Biochemist: The target is the bacterial ATP synthase subunit delta.

Target sequence: MRDIRVATRYAGALLESAHELGVVDAVAESYAAVLAIVKDRRDLGIFIESPQVATQEKKDLLRNVFGEQVEPVLLHFFYLLLDKNRIENTGDIGEVFARLVEAERGVIRAQVVTAIDLPADLEEQLGARLNEITGKTVIMEKCVDHAVIGGVKVTLGDKVLDGTVRTNLDLLRKTLEKVPVR

Starting nanobody: EVQLVESGGGVVQPGGSLRLSCAASGFTISRSFMYWYRQAAGIERELIAYILTDLFMDYVDSVKGRFTISRDNSENTMYLQMNSLRAEDTGLYYCARPLRDDDDDDDNDDAALHWGQGTLVTVSS

Folding the sequences together gives this model.
């Protein structure tokens, strides 16, 4: 696990600032967009992380590339990361920030491993069932593993799986066992 | 004044279970990010689990599936349920919370966190 303490500290601070300014959703969208651009353009990442480039040159690049397209608080947050020598943590911070925002919206992630690729209608039915069981909005992270016993395995990433959800998961499993993999 | 008090450690056989408690005072646990660390002999403290919200917690790979972090806001207490314990889980277990407004301690984990005193877990046959 990368230095999650650094990521949680900076993501928490960004979230607090975004709340004070009323721009949480806009910052989340801006952050995701920046990460997508940097992933696609490796030369930007190499430049920004290079110790041979002066901090002001890095800030100038960030302003030139993103300055009119992202929330100002996010741009200044990236300046802070440069000043604190934490720009290499930008990806981990963004991931934690996105998950903090999701948590505020009552959104939870579920790992869903199935023996076969789910048809779209069964995927929709599974999603609706997970929402009903949890009382939350569930984003499914799907994977196919032909070794799965019982045709489907669902893991919610918190104590909800440990506790009072087990009976509801048994009902969900029985509903999904109509699929021919079992 | 912030205080964290761990308890629930003890001696257990491999495959056994323990539940650790971290009683908090001087702050509201539901409004704070909280961490569990462990320290084996001769090794630096290792982050093993954390809880940021009631919907956002995570674990290092070595304990995922075996350990469950939770908290009880009415008791102002965080828990670590440890199942399927192994010899390598032996160590001193700490709860911790981030220090407020400390931008300069990014490179020193001990300086950046408020720590409890620890509770000892020994897994042996």
């Amino acid at each position: 696990m990368r230095d999650i303490r650094v990521a949680t500290r900076y993501a928490g601070a960004l979230l607090e600032s975004a709340h004070e300014l009323g721009v949480v959703d806009a910052v989340a969208e801006s952050y995701a967009a920046v990460l997508a651009i940097v992933k696609d353009r490796r030369d930007l990442g190499i430049f920004i992380e290079s110790p041979q480039v002066a901090t002001q040159e890095k800030k100038d690049l960030l302003r030139n590339v993103f300055g009119e397209q992202v929330e100002p608080v996010l741009l200044h947050f990236f300046y802070l990361l440069l000043d604190k020598n934490r720009i290499e943590n930008t990806g981990d911070i963004g991931e934690v920030f996105a998950r903090l925002v999701e948590a505020e919206r009552g959104v939870i992630r579920a790992q869903v491993v199935t023996a076969i690729d789910l048809p779209a209608d069964l995927e929709e039915q599974l999603g609706a069932r997970l929402n009903e069981i949890t009382g939350k909005t569930v984003i499914m992270e799907k994977c196919v593993d032909h070794a799965v016993i019982g045709g489907v395995k669902v893991t919610l990433g918190d104590k909800v799986l440990d506790g009072t959800v087990r009976t509801n998961l048994d009902l969900l499993r029985k509903t999904l066992e109509k699929v021919p993999v079992r | 004044e912030v205080q964290l008090v761990e308890s629930g450690g003890g001696v257990v056989q491999p495959g056994g279970s323990l539940r650790l408690s971290c009683a908090a005072s001087g702050f509201t646990i539901s409004r704070s990010f909280m961490y569990w660390y462990r320290q084996a002999a001769g090794i630096e403290r290792e982050l093993i689990a954390y809880i940021l919200t009631d919907l956002f917690m995570d674990y290092v790979d070595s304990v995922k599936g075996r350990f469950t972090i939770s908290r009880d806001n009415s008791e102002n207490t965080m828990y670590l349920q440890m199942n399927s314990l192994r010899a390598e889980d032996t160590g001193l277990y700490y709860c911790a919370r981030p220090l407020r407004d400390d931008d300069d301690d990014d490179d020193n984990d001990d300086a950046a966190l408020h720590w409890g005193q620890g509770t000892l877990v020994t897994v042996s046959s």

Structural biologist: Every structure here, and every verdict on whether binding rises, falls or holds, is computed rather than measured.

Biochemist: Numbering sequentially along each chain, what does Leu52→Gly + Met57→Arg do in the binder's CDR2?

Structural biologist: It underperforms the starting design in silico. Leu52 rests against the target's Thr8 and Leu100, and Met57 against its Asp158, but the variant cannot be placed reliably. Arginine might suit that aspartate, whereas glycine removes a hydrophobic side chain and probably loosens the loop.

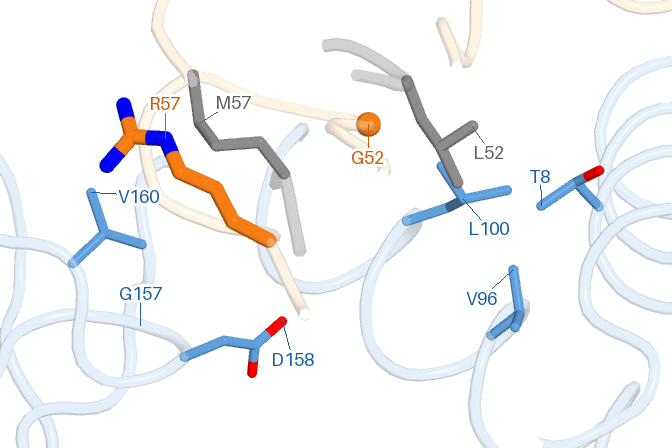
Leu52→Gly + Met57→Arg near target Thr8, Leu100 and Asp158, with old side chains gray, new ones orange and target residues blue. Each close-up shows one of several predicted models, with close polar atoms joined by dashes; the text goes by what most predictions agree on, which may be fewer bonds.

Biochemist: What about Phe56→Tyr + Ala112→Trp?

Structural biologist: That far outperforms the start in silico and becomes the incumbent, the design on which further changes are made. In CDR3, Ala112 has no consistent partner, while tryptophan lies against the target's Arg5 and Arg9, plausibly because a broad aromatic face suits arginine. In CDR2, either ring at 56 meets target Val96, Arg99 and Leu100. The new contacts are tryptophan's, but both changes may contribute.

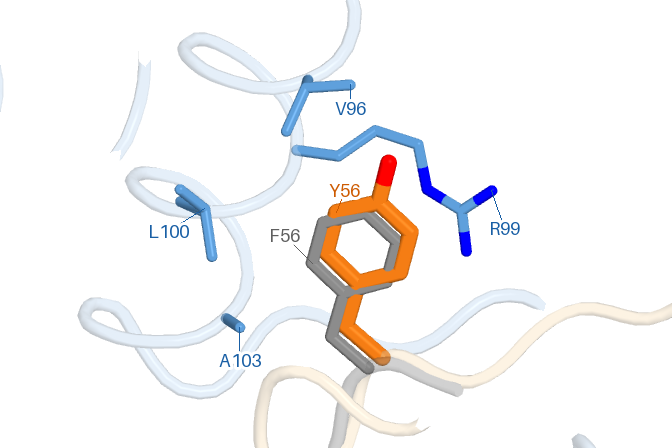
Phe56→Tyr beside target Val96, Arg99, Leu100 and Ala103.

Biochemist: How does Met57→Leu + Leu113→Phe fare?

Structural biologist: It roughly matches the incumbent in silico and is not kept. Met57 only grazes target Arg99 and Asp158, while leucine settles against Asp158 and Val160. However, CDR3 position 113 loses most of its contact with target Arg5, and binder Asp58 loses its salt bridge to target Arg99. Gains and losses may cancel.

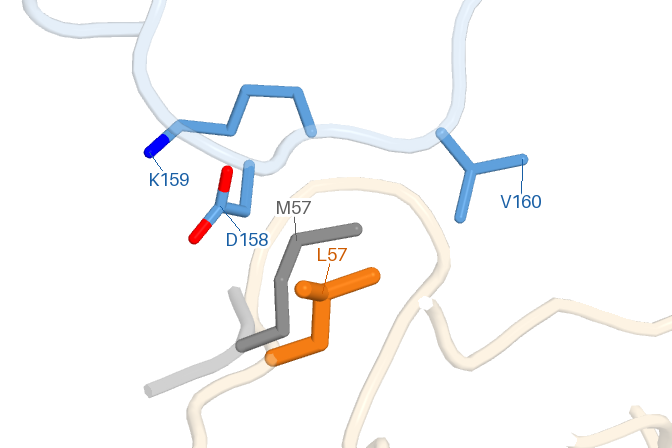
Met57→Leu with target Asp158, Lys159 and Val160.

Biochemist: And Tyr50→Thr + Tyr56→Ile, both in CDR2?

Structural biologist: The pair underperforms by a wide margin in silico, with no dependable bound arrangement. In the incumbent, Tyr50 covers target Ile4, and Tyr56 covers target Val96, Arg99 and Leu100. Smaller, beta-branched side chains probably cannot span those surfaces, though I cannot say which loss matters more.

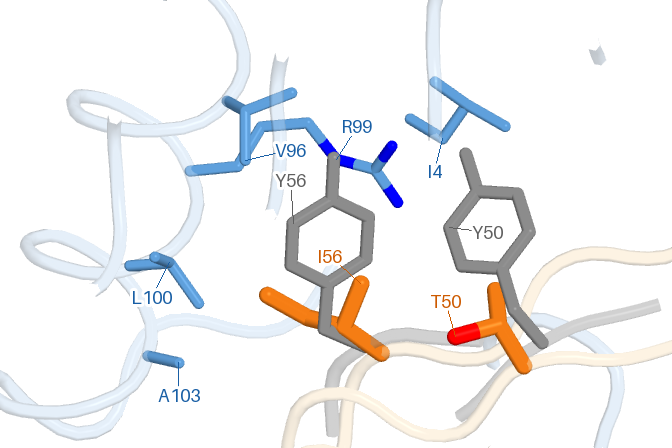
Tyr50→Thr + Tyr56→Ile near target Ile4, Val96, Arg99 and Leu100.

Biochemist: What comes of Phe33→Tyr + Asp106→Glu?

Structural biologist: It is about level in silico, so the incumbent stays. In CDR1, Phe33 touches target Thr8, Gly12 and Leu100, whereas tyrosine here keeps only Thr8. In CDR3, Asp106 has no regular partner, and the longer glutamate just brushes target Arg86. Both changes are conservative, which may explain the similar standing.

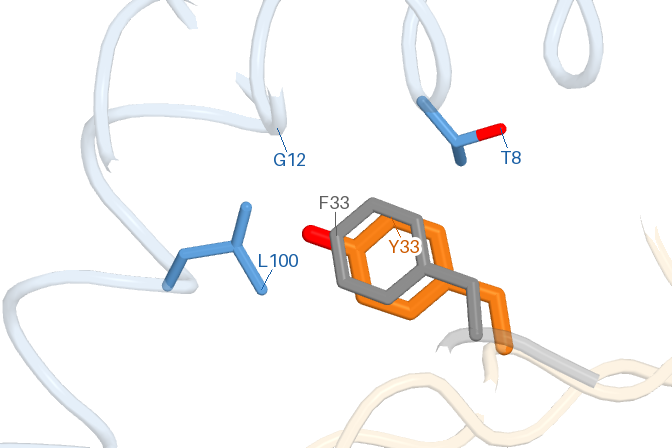
Phe33→Tyr beside target Thr8, Gly12 and Leu100.

Biochemist: Where does Tyr56→Phe + Met57→Ile land?

Structural biologist: In silico it underperforms the incumbent heavily. Tyr56's contacts with target Val96, Arg99 and Leu100, and Met57's light touch on Arg99 and Asp158, give way to an uncertain placement. Phenylalanine occupies this same patch in the starting design, so the ring can fit. The hydroxyl may matter, or branched isoleucine may disturb CDR2.

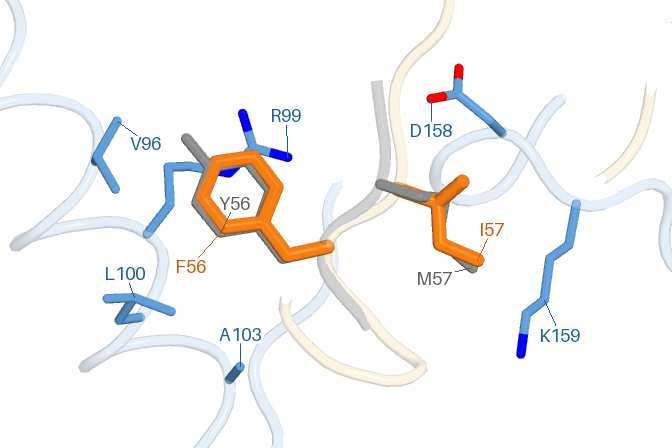
Tyr56→Phe + Met57→Ile with target Val96, Arg99, Leu100 and Asp158.

Biochemist: What happens with Phe33→Tyr + Asp109→Pro?

Structural biologist: This outperforms the incumbent in silico, and both changes carry forward. Position 109 in CDR3 trades a salt bridge with target Arg86 for proline's contact with target Arg5, while binder Asp107 gains a backbone hydrogen bond to Arg86. Tyr33 holds target Thr8 and Leu100 but not Gly12. Since the earlier pair containing Tyr33 makes little difference, I suspect proline helps by stiffening the loop, although it is not tested alone.

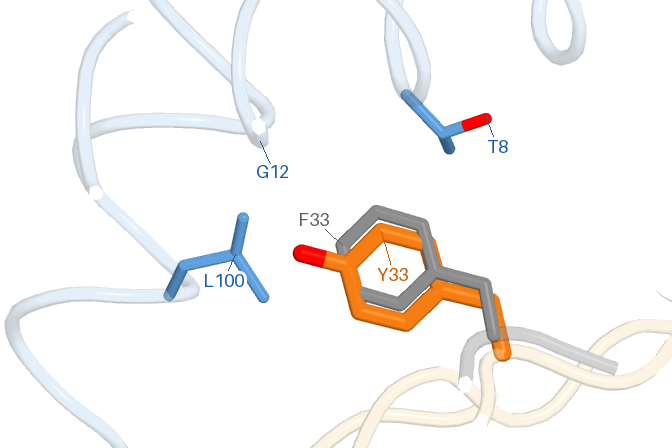
Phe33→Tyr among target Thr8, Gly12 and Leu100.

Biochemist: And Asp101→Leu + Pro109→Gly, within CDR3?

Structural biologist: It greatly underperforms in silico. Asp101 only skims target Arg9 and Pro109 leans on target Arg5, but the variant has no trustworthy pose for comparison. Glycine may make the loop too flexible, and leucine puts a greasy group in charged surroundings; either could be costly.

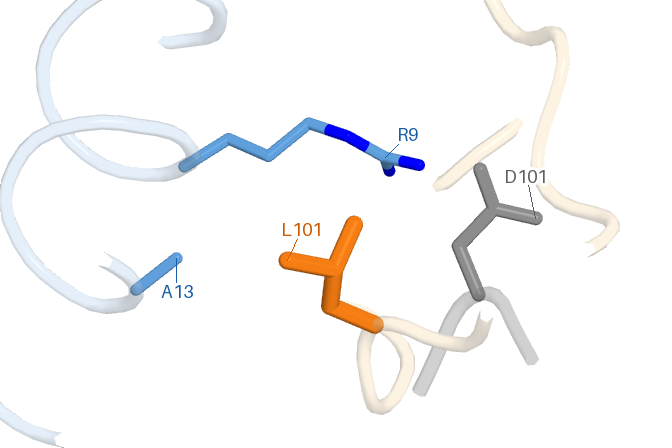
Asp101→Leu near target Arg9 and Ala13, with the variant laid onto the earlier design's pose.

Biochemist: How about Trp112→Phe + Leu113→His?

Structural biologist: This round underperforms sharply in silico, leaving the binder's position unresolved. The incumbent's Trp112 spreads across target Arg5, Val6, Arg9 and Arg86, with Leu113 also against Arg5. A smaller ring and a more polar neighbor would presumably cover that arginine-rich surface less well.

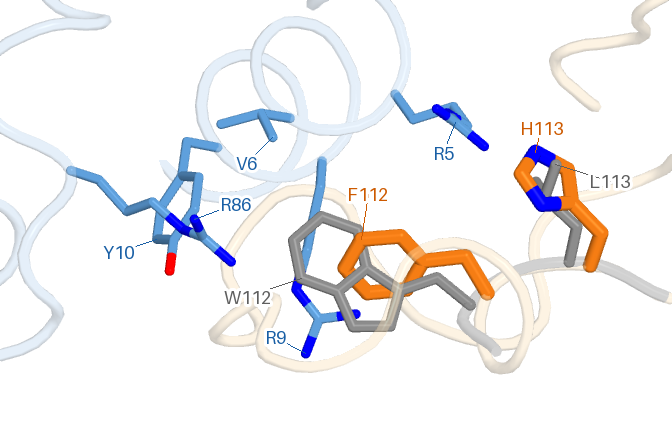
Trp112→Phe + Leu113→His, overlaid on the earlier design's pose, near target Arg5, Val6, Arg9 and Arg86.

Biochemist: What does Asp105→Glu + Trp112→Tyr give?

Structural biologist: A design that underperforms in silico. Of tryptophan's broad footprint, tyrosine retains only a glancing contact with target Arg9. CDR3 position 105 loses its faint touch on target Lys84, and binder Asp107's backbone hydrogen bond to target Arg86 disappears. This suggests that size matters at 112 as well as aromaticity.

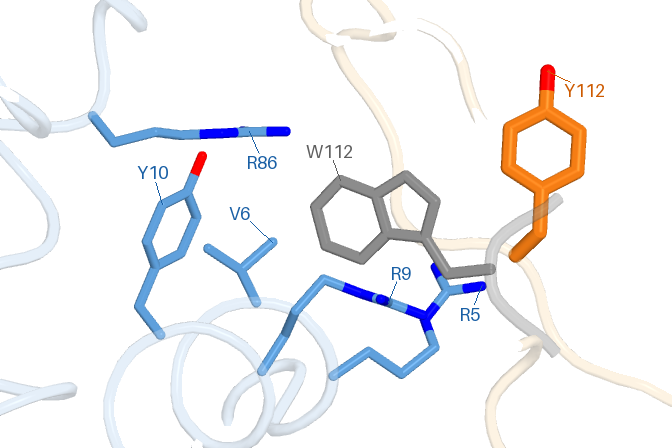
Trp112→Tyr with target Arg5, Val6, Arg9 and Arg86.

Biochemist: Back in CDR2, what of Leu55→Met + Tyr59→Trp?

Structural biologist: It underperforms the incumbent in silico. Leu55 sits against target Ala103, Gly106 and Ile108. Methionine keeps Ile108, reaches target Leu156 and makes a backbone hydrogen bond with target Arg99, but binder Asp58's salt bridge to that arginine is lost. Neither ring at 59 engages the target consistently. The new contacts apparently do not repay those given up.

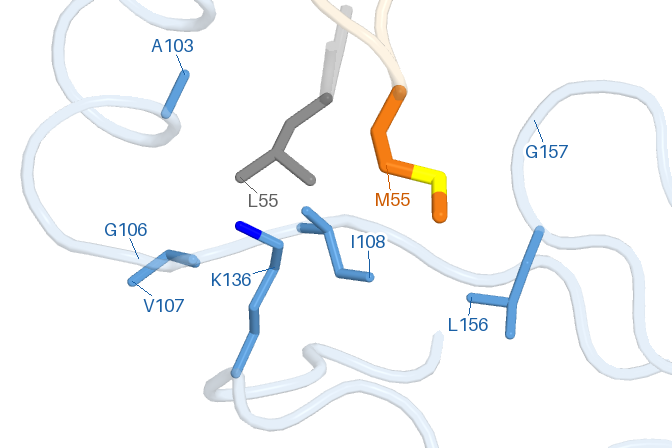
Leu55→Met near target Ala103, Gly106, Ile108 and Leu156.

Biochemist: And Tyr50→Leu + Tyr59→Glu?

Structural biologist: In silico, that pair underperforms. Leucine still meets target Ile4, while Glu59 gains a salt bridge with target Lys159, which binder Met57 now touches too. Meanwhile, binder Tyr33 loses target Leu100. Perhaps an exposed charge pair is worth less than the hydrophobic coverage surrendered.

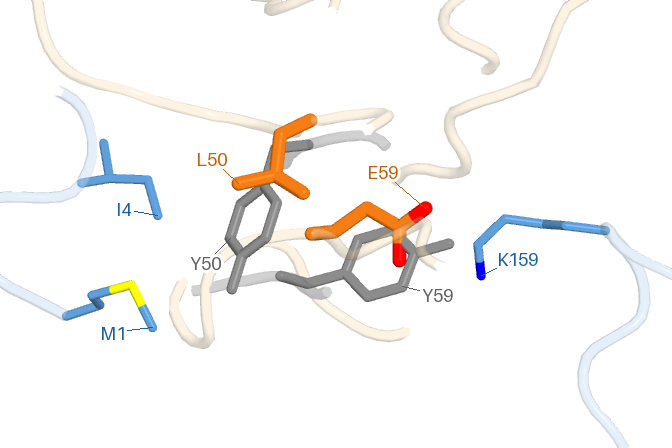
Tyr50→Leu + Tyr59→Glu with target Met1, Ile4 and Lys159.

Biochemist: How does Pro98→Leu + Leu113→Phe compare?

Structural biologist: It outperforms the incumbent in silico and replaces it. Pro98, early in CDR3, makes no lasting contact, whereas leucine reaches target Thr8 and Arg9. Phe113 keeps the contact with target Arg5, and binder Tyr33 picks up target Gly12. Leu98 plausibly fills a gap along the helix, though the pairing prevents giving it sole credit.

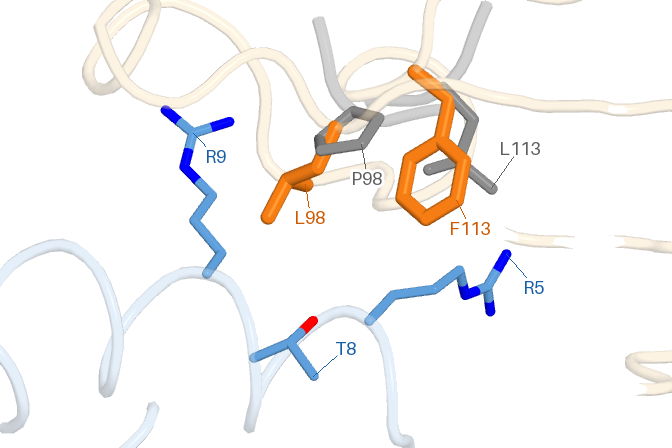
Pro98→Leu + Leu113→Phe beside target Arg5, Thr8 and Arg9.

Biochemist: What follows from Tyr56→His + Pro109→Gln?

Structural biologist: The variant underperforms severely in silico, and no convincing complex emerges. Histidine is smaller and more polar than the tyrosine lying on target Val96, Arg99 and Leu100. Glutamine removes the rigid ring beside target Arg5. Poorer coverage, a looser CDR3 or both could be responsible.

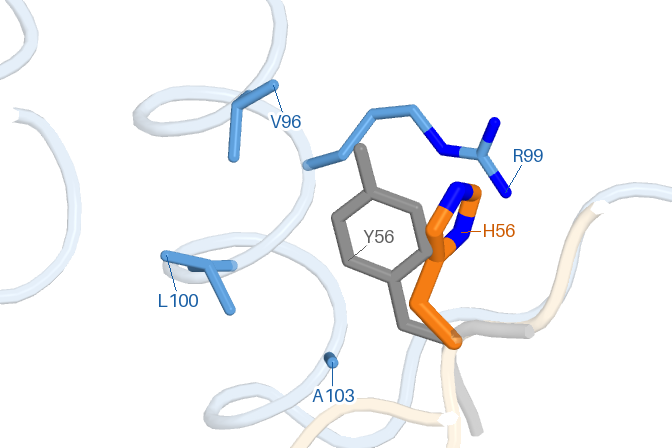
Tyr56→His near target Val96, Arg99 and Leu100, with the variant superimposed on the earlier design's pose.

Biochemist: What about Arg100→Ile + Phe113→Leu in CDR3?

Structural biologist: It is roughly even with the incumbent in silico and is not adopted. Binder Arg100's salt bridge to target Glu16 becomes isoleucine's contact with Arg9, Gly12 and Glu16, and Leu113 still meets target Arg5. Binder Tyr35 gains contact with that Arg5, and binder Leu99 a backbone hydrogen bond to target Arg9. Against that, binder Leu47 leaves target Ile4 and binder Asp58 loses its bridge to target Arg99. It looks like a balanced exchange.

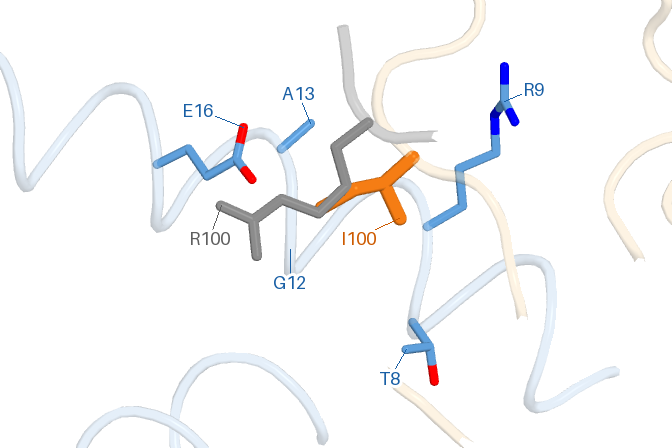
Arg100→Ile with target Arg9, Gly12 and Glu16.

Biochemist: And Leu98→Arg + Trp112→Gln?

Structural biologist: Together they underperform in silico. Arg98 keeps target Arg9 but loses Thr8, and brings positive charge to an already basic helix. Glutamine sustains none of tryptophan's contacts with target Arg5, Val6 and Arg9. Both changes probably weaken the coverage of this helix.

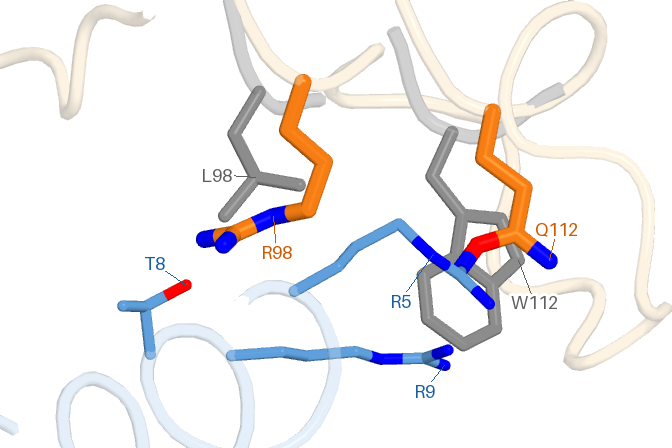
Leu98→Arg + Trp112→Gln near target Arg5, Thr8 and Arg9, with the old binder laid onto the new pose.

Biochemist: What is the result of Pro109→Asp + Phe113→Tyr?

Structural biologist: It underperforms in silico, and the incumbent stands. Both positions still touch target Arg5, and binder Asp106 even gains a salt bridge with target Arg86, so the contacts do not explain the result. Losing proline's rigidity is one possibility.

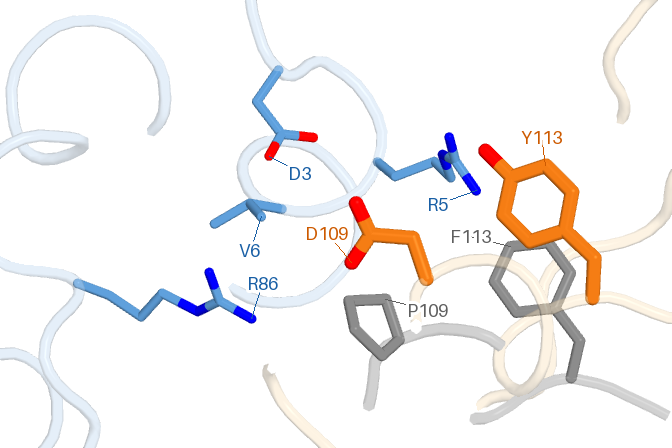
Pro109→Asp + Phe113→Tyr beside target Asp3, Arg5, Val6 and Arg86.

Biochemist: Which design is best overall?

Structural biologist: The one carrying Phe33→Tyr + Phe56→Tyr + Pro98→Leu + Asp109→Pro + Ala112→Trp + Leu113→Phe. It far outperforms the start in silico, and its interface is predicted with confidence.

Final sequence: EVQLVESGGGVVQPGGSLRLSCAASGFTISRSYMYWYRQAAGIERELIAYILTDLYMDYVDSVKGRFTISRDNSENTMYLQMNSLRAEDTGLYYCARLLRDDDDDDDNPDAWFHWGQGTLVTVSS

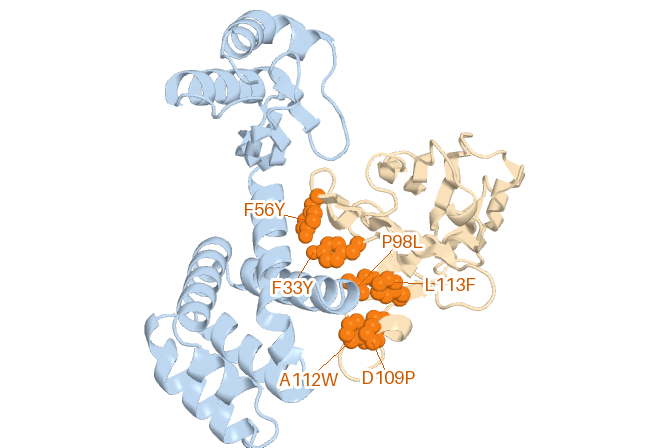
The whole final complex, with the target pale blue, the binder pale orange and side chains that differ from the start as orange spheres.

Biochemist: So what does this target want from a binder?

Structural biologist: The predictions favor covering two helical surfaces with aromatic and aliphatic side chains, although paired changes make each preference an inference. On the target's Ile4 to Glu16 stretch, they favor CDR3 with a large tryptophan at 112 over Arg5, Val6 and Arg9, leucine at 98 against Thr8 and Arg9, and rigid proline at 109 beside Arg5. Binder Leu47 and Tyr50 cover target Ile4, and binder Tyr35 hydrogen-bonds to target Thr8.

On the target's Val96 to Ala103 stretch, they favor tyrosine at binder position 56 and leucine at 55, with Leu52 and an aromatic ring at 33 spanning both helices. Salt bridges join binder Asp58, Arg100 and Asp110 to target Arg99, Glu16 and Arg5, respectively. There appears to be room for leucine or phenylalanine at binder position 113, and isoleucine at 100.

The predictions disfavor designs that shrink the side chains at 50, 56 or 112, put glycine at 52, or give up proline at 109. They also argue against sacrificing close nonpolar contact for an extra salt bridge.